Student: The target is 3-dehydroquinate dehydratase from Bacillus cereus: MKKVLLVNGPNLNRLGVREVNVYGKGTLATLEADMKQEAETMGVELECFQSNHEGAIIDRIHEAEDIYEGIILNPGAFTHYSYAIRDAIASISIPVIEVHISNIHQRESFRHESVTAAVCAGQIVGFGFYGYKLALFALMEKLREA

The starting nanobody, numbered sequentially, is: QWQLVESGGGLVQAGGSLRLSCTASGFTVSEDDIGWYRQTAGNEREWVAFILGGGHRFYADSVKGRFTISRDNAKNTVYLQMNSLKPEDTAVYYCAADPADDSSDPDYWGQGTPVTVSS

Structure prediction before any mutation:
């Protein structure tokens, strides 16, 4: 059975606190439950991790190489400036797919650049919570081809 | 219930300085992405400067080296220090908060504070 890690970065533990009508609305808990159910239907064990701390995310990425077949990562705000997370991703041999709930290219221009995407296997933006399911499907396809 | 209130705008001569303040109530500025936009007549609002929840700062090219954004968590306030002001900086300045990268627009906006830079 393949194992996959879902990592959500800073402030994503606060999903559902604001009155925002975006795709895939709900809480972090509902996202995680939906994703675990989707993984189960694919015969995949999905584990979830969220942290607001850069170092904790880095440590979890390093640890994941020996445990999981791949990572789905929403780095939150670290997307735009964390070369440390970029280096952590570049240092491991399993694929990472970057996901964002919003279409970051419709935001402030500093958000258009992801310092992490260049070392990821792909990036999915702008599909709300559904983007996480798209990332899982894309990851499983990449693992089948390997 | 959640509010942002700007202050510090006014009239200033070119080359002068102003300090804008944005005080939040109902939430904590240290946790959110908070920044400044400006709007001139007949144009869309444009972003100026942001400070992210982790403290990292971004500036629009037109203001780099002249403007500095900072945060005072004890006062729940974000500042925009504007130096070497130019007539092109004349606009209404808005404070906006964007707590997470989970929407396409900031969630909260202030009422705006006008800044006029005379030649």
């Amino acid at each position: 059975m393949k194992k996959v890690l879902l990592v959500n970065g800073p402030n994503l533990n606060r999903l559902g606190v604001r009155e925002v009508n975006v795709y895939g609305k709900g809480t972090l808990a509902t996202l995680e439950a939906d994703m675990k159910q989707e993984a189960e239907t694919m015969g995949v064990e999905l584990e979830c991790f969220q942290s607001n701390h850069e170092g904790a995310i880095i440590d979890r990425i390093h640890e994941a190489e020996d445990i999981y077949e791949g990572i789905i990562l929403n780095p939150g705000a670290f997307t735009h400036y964390s070369y440390a997370i970029r280096d952590a991703i570049a240092s491991i041999s399993i694929p990472v797919i970057e996901v964002h709930i919003s279409n970051i290219h419709q935001r402030e221009s500093f958000r258009h650049e992801s310092v992490t995407a260049a070392v990821c296997a792909g990036q999915i933006v702008g599909f709300g919570f559904y983007g996480y399911k798209l990332a899982l499907f894309a990851l499983m396809e990449k693992l089948r081809e390997a | 219930q959640w509010q942002l209130v700007e202050s510090g705008g006014g009239l200033v001569q070119a080359g002068g300085s102003l300090r804008l303040s944005c005080t939040a109530s109902g939430f904590t500025v240290s946790e959110d992405d908070i920044g400044w936009y400006r709007q001139t007549a007949g144009n869309e609002r444009e972003w100026v400067a942001f400070i992210l929840g982790g403290g990292h700062r971004f500036y629009a090219d037109s203001v780099k080296g002249r403007f500095t954004i900072s945060r005072d968590n004890a006062k729940n306030t974000v500042y925009l220090q504007m130096n070497s002001l130019k007539p092109e900086d004349t606009a209404v300045y808005y404070c906006a908060a964007d707590p997470a990268d989970d929407s396409s627009d900031p969630d909260y906006w202030g009422q705006g504070t006008p800044v006029t830079v005379s030649s």

Tutor: Every structure and binding effect here is computed, not measured.

Student: What happens with H56I, F58I and D101Y together?

Tutor: The predicted effect is neutral. I56 still lies against target Y81, while I58 keeps target F110 but loses H80 and Y81. Y101 trades polar links to target H100, S102 and R107 for contacts with G76, A77 and H80, so gains may offset losses.

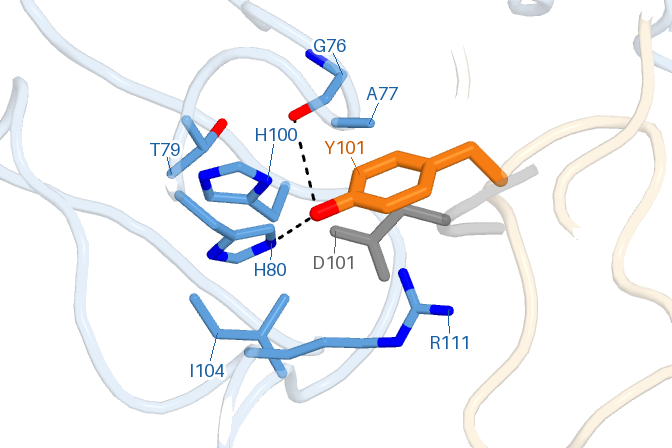
D101Y near target G76, A77 and H80, with the old side chain gray, the new orange and target residues blue. Only one of the repeated predictions is pictured each time, with dashes for its possible hydrogen bonds; a bond that most other predictions lack is treated as absent in the text.

Student: And V29I?

Tutor: It ranks level with the template, our best design so far. Neither side chain at this CDR1 position holds a lasting contact with the target.

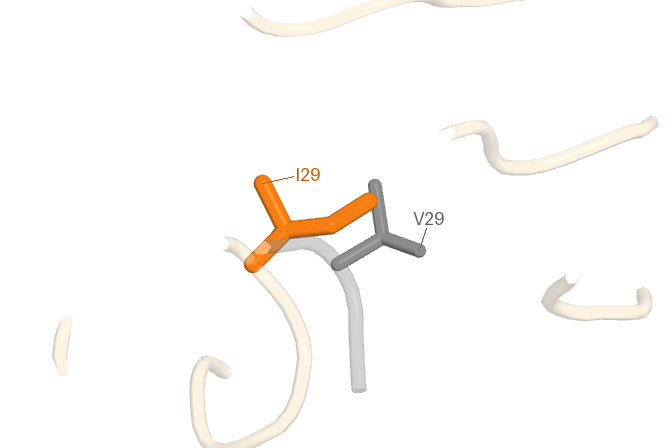
V29I, with no target residue near enough to draw.

Student: What about S103G in CDR3?

Tutor: The calculation is indifferent. The hydrogen bond to target R107 uses the binder's backbone, so glycine keeps it, and adds another to target S102.

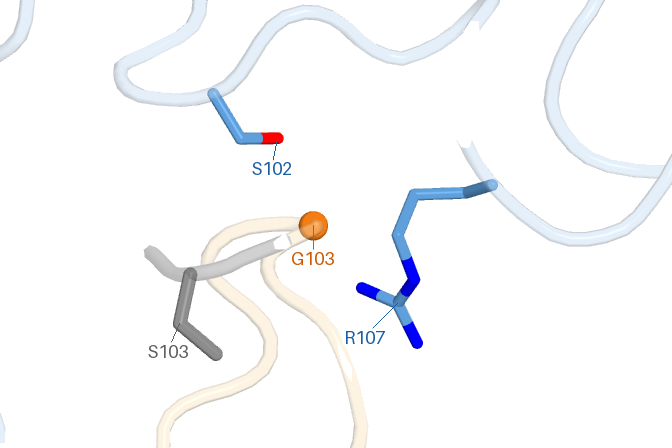
S103G beside target S102 and R107, with the old binder laid onto the new pose.

Student: How does F58L fare?

Tutor: Binding is expected to be similar. The smaller CDR2 side chain leaves target H80 and Y81 but still covers F110, which may be enough.

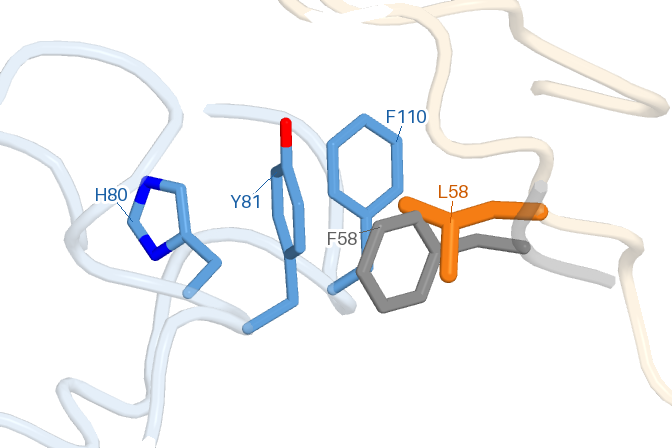
F58L with target H80, Y81 and F110.

Student: Suppose F58L comes with E31Q and S104V.

Tutor: The ranking hardly moves. Uncharged Q31 loses the salt bridge to target R14 but keeps its backbone bond to N11. L58 again retains only target F110, and V104 adds packing against target Q106.

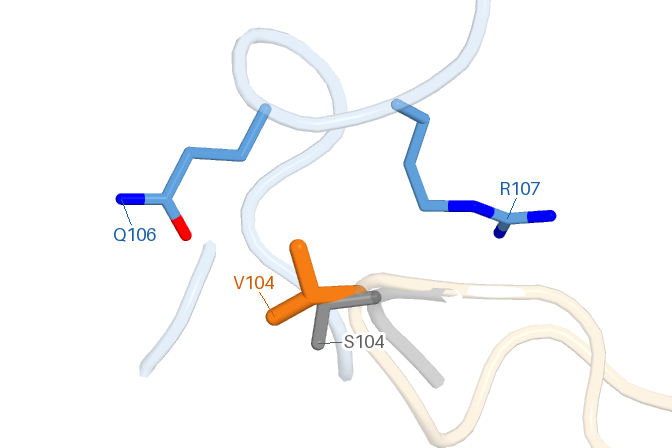
S104V with target Q106 and R107.

Student: What do D33N, F58K and S104P do?

Tutor: This is expected to be a weaker binder. N33 loses the salt bridge to target R111, and K58 brings a charge beside hydrophobic target F110. P104 meets target K25 and I101, but binder positions 103 and 104 both lose their backbone bonds to target R107; proline lacks an amide hydrogen and constrains loops. Any of the three replacements could be responsible.

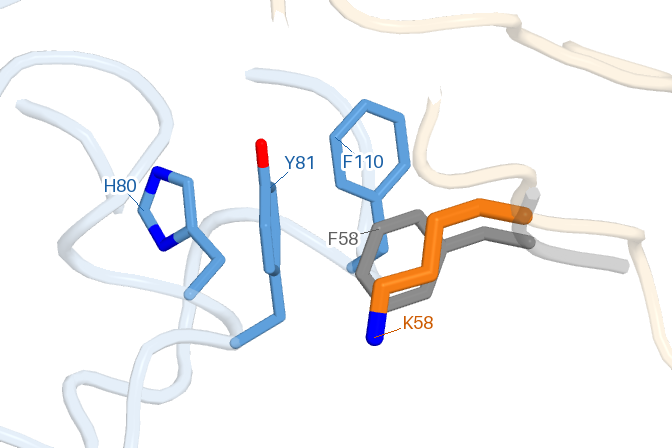
F58K with target H80, Y81 and F110.

Student: And S103Y?

Tutor: It is neither favored nor disfavored. Tyrosine reaches target E19 and the backbone of R14 while still bonding to R107, but binder S104 loses its own bond to that arginine.

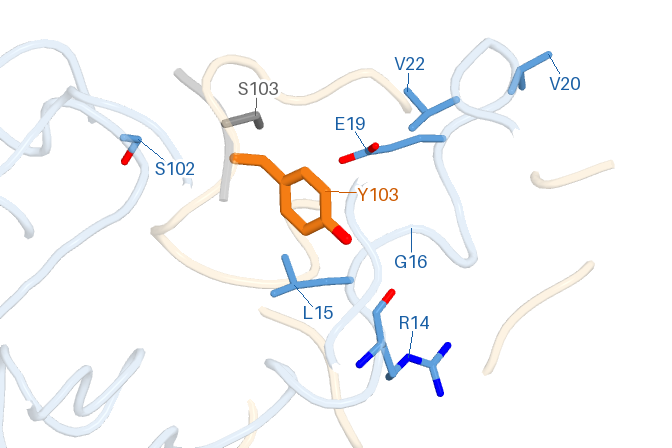
S103Y with target R14, L15 and E19.

Student: What about D102E with S104A?

Tutor: The predicted effect is slightly positive, and both enter the template. The longer E102 gives up target I101, keeps L15 and forms a salt bridge with K25. A104 only grazes target Q106 and R107, without serine's backbone bond. The new charge pair may help, though this step doesn't isolate it.

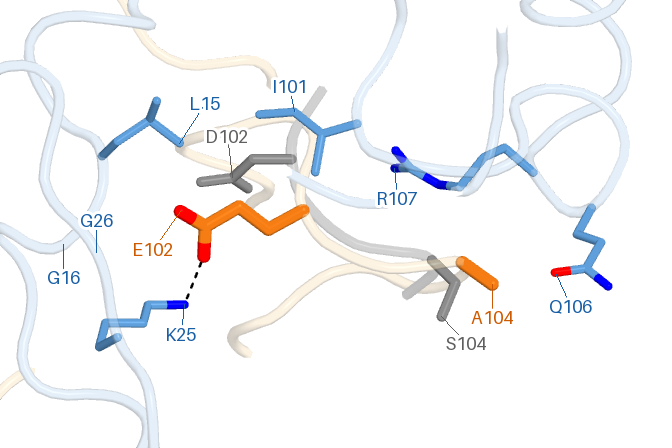
D102E and S104A with target L15, K25, Q106 and R107.

Student: How about P99F?

Tutor: It ranks slightly higher and is carried forward. Proline rests against target R18, whereas phenylalanine merely brushes N11, R14 and V17, which hardly explains a gain. Binder D101 adds a backbone bond to target S102, so perhaps CDR3 settles better without proline.

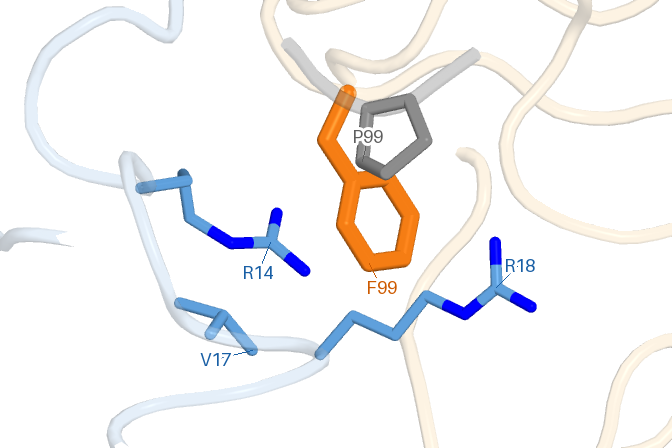
P99F with target R14, V17 and R18.

Student: What follows from D32S, G54I and A100T?

Tutor: No real change is predicted. S32 loses the salt bridge to target R14, while I54 gains packing against target F78 and Y81, and T100 touches target R14 as well as L15. Added packing may balance the lost charge pair.

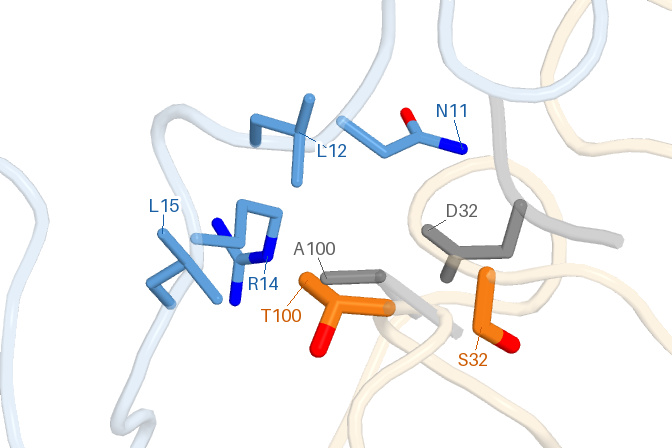
A100T and D32S with target N11, R14 and L15.

Student: And Y108Q, at the end of CDR3?

Tutor: It ranks alongside the template. Glutamine lies against target R18, as tyrosine does, and adds a hydrogen bond to it, while other contacts come and go.

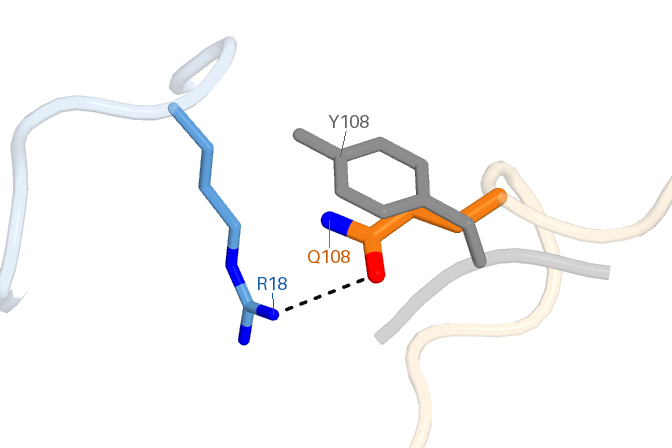
Y108Q with target R18.

Student: What about F50N, S103Y and P106K?

Tutor: The calculation has no preference. N50 keeps target F110 but loses E108, and Y103 exchanges target R107 for K25. K106 forms a salt bridge with target E108 but sits near positive R107, so repulsion may cancel the attraction.

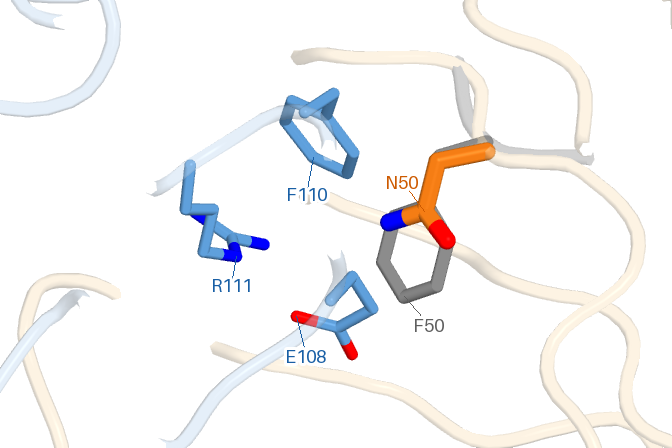
F50N with target E108, F110 and R111.

Student: How do D98E, D101S and E102D fare?

Tutor: They are slightly favored by the calculation, and all join the template. E98 keeps the salt bridges to target R107 and R111. S101 leaves target S102 and R107 for N11 and L12. D102 leaves target L15, G16 and K25 to nestle against H100 and I101, hydrogen bonding with N74, S102 and nearby backbone. That polar pocket seems to suit a short carboxylate, but this step cannot apportion credit.

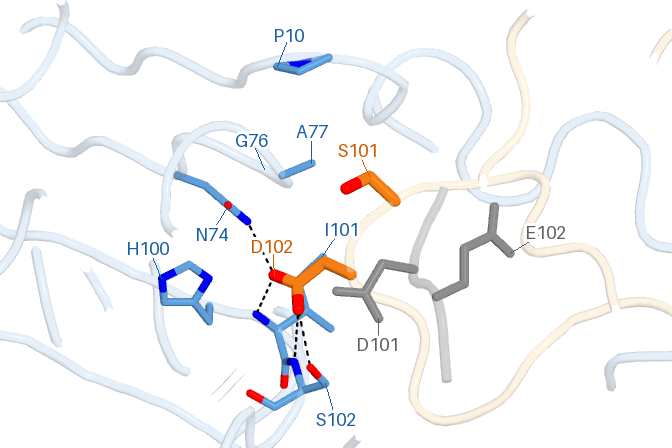
E102D and D101S near target N74, H100, I101 and S102, with the old binder laid onto the new pose.

Student: What does A100I do?

Tutor: Expected binding stays about the same. Isoleucine keeps target L15 and swaps R14 for N11 and L12. Binder S101 loses those same two partners, so the extra bulk seems just to redistribute contacts.

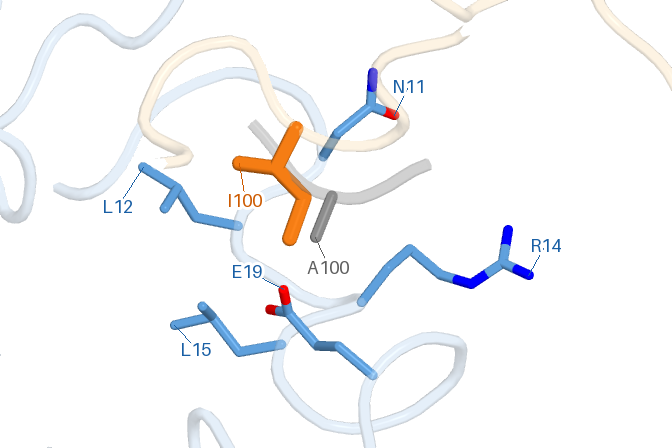
A100I with target N11, L12, R14 and L15.

Student: And S103T with A104D?

Tutor: The predicted effect is negligible. Both positions bond to target R107 through their backbones before and after, and the new aspartate makes no salt bridge to it.

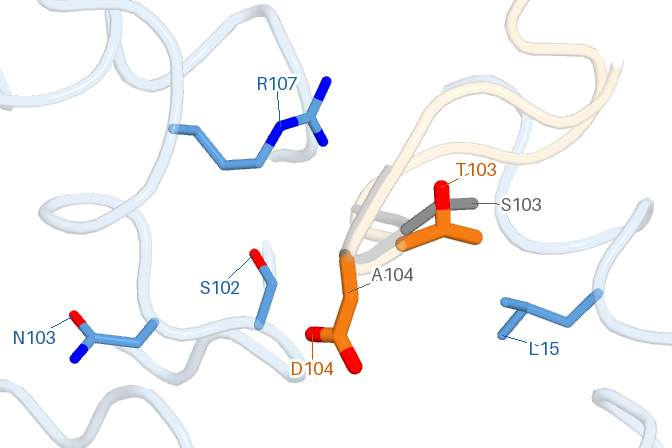
A104D and S103T with target S102, N103 and R107.

Student: What about A104G?

Tutor: This is expected to be a slightly stronger binder, and it becomes the template. G104 keeps the backbone bond to target R107, while binder S103 loses its own. The contacts don't explain the gain; glycine may ease the loop's turn.

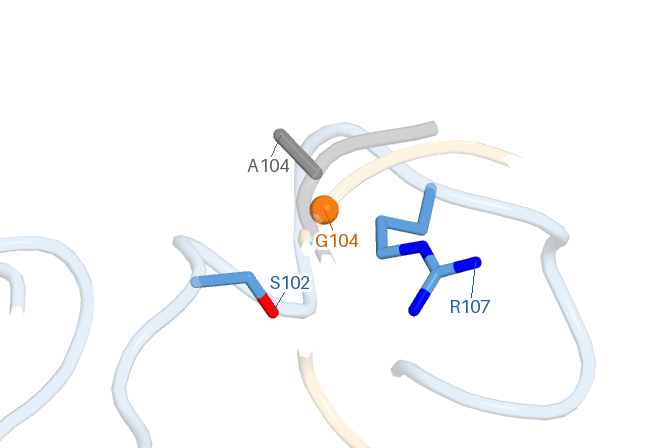
A104G with target S102 and R107.

Student: And E98D?

Tutor: It is disfavored by the calculation, so E98 stays. Either acid pairs with target R107 and R111, but with the shorter one, binder D102 loses its packing against target I101 and its bond to the backbone of S102. Glutamate's extra reach may let the loop satisfy both sites.

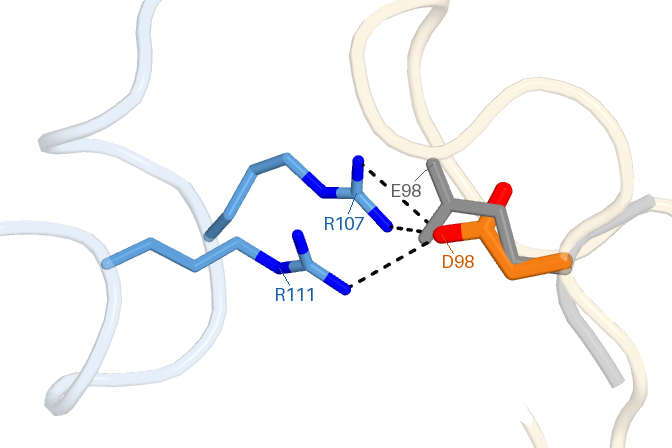
E98D with target R107 and R111.

Student: Which design is best overall?

Tutor: The one carrying D98E, P99F, D101S and S104G, with position 102 back at aspartate. After individually slight gains it ranks far higher than the start, with moderate confidence in its predicted interface: QWQLVESGGGLVQAGGSLRLSCTASGFTVSEDDIGWYRQTAGNEREWVAFILGGGHRFYADSVKGRFTISRDNAKNTVYLQMNSLKPEDTAVYYCAAEFASDSGDPDYWGQGTPVTVSS

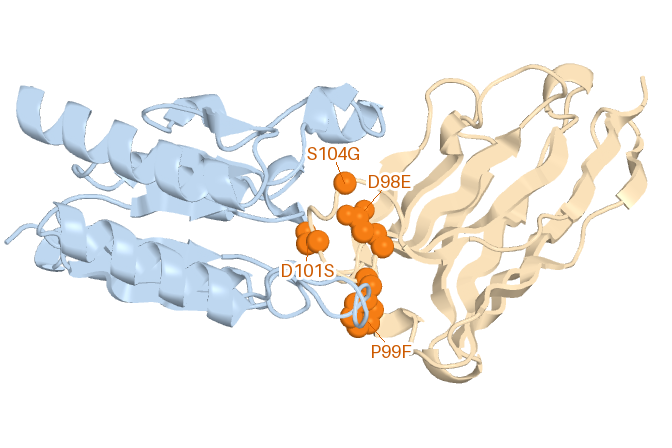
The final complex, with the target pale blue, the binder pale orange and side chains that differ from the start as orange spheres.

Student: So what does this target want from a binder?

Tutor: The predictions favor acids facing its arginines and polar pocket. Binder position 98 prefers glutamate to aspartate for target R107 and R111, while binder D102 fits among target N74, H100, I101 and S102. Around them, the favored CDR3 has F99 against target R14 and V17, a small S101, and glycine at 104 offering its backbone to target R107. Binder E31 and D32 pair with target R14, though each charge can go in a neutral combination.

Binder Y37, W47, F50, L52, H56 and F58 form a largely aromatic surface over target Y81, E108 and F110, with leucine tolerated at 58. Extra bulk at binder 29, 100 or 103 brings no predicted benefit. The predictions argue against shortening E98, and against combining a neutral residue at 33, lysine at 58 and proline at 104.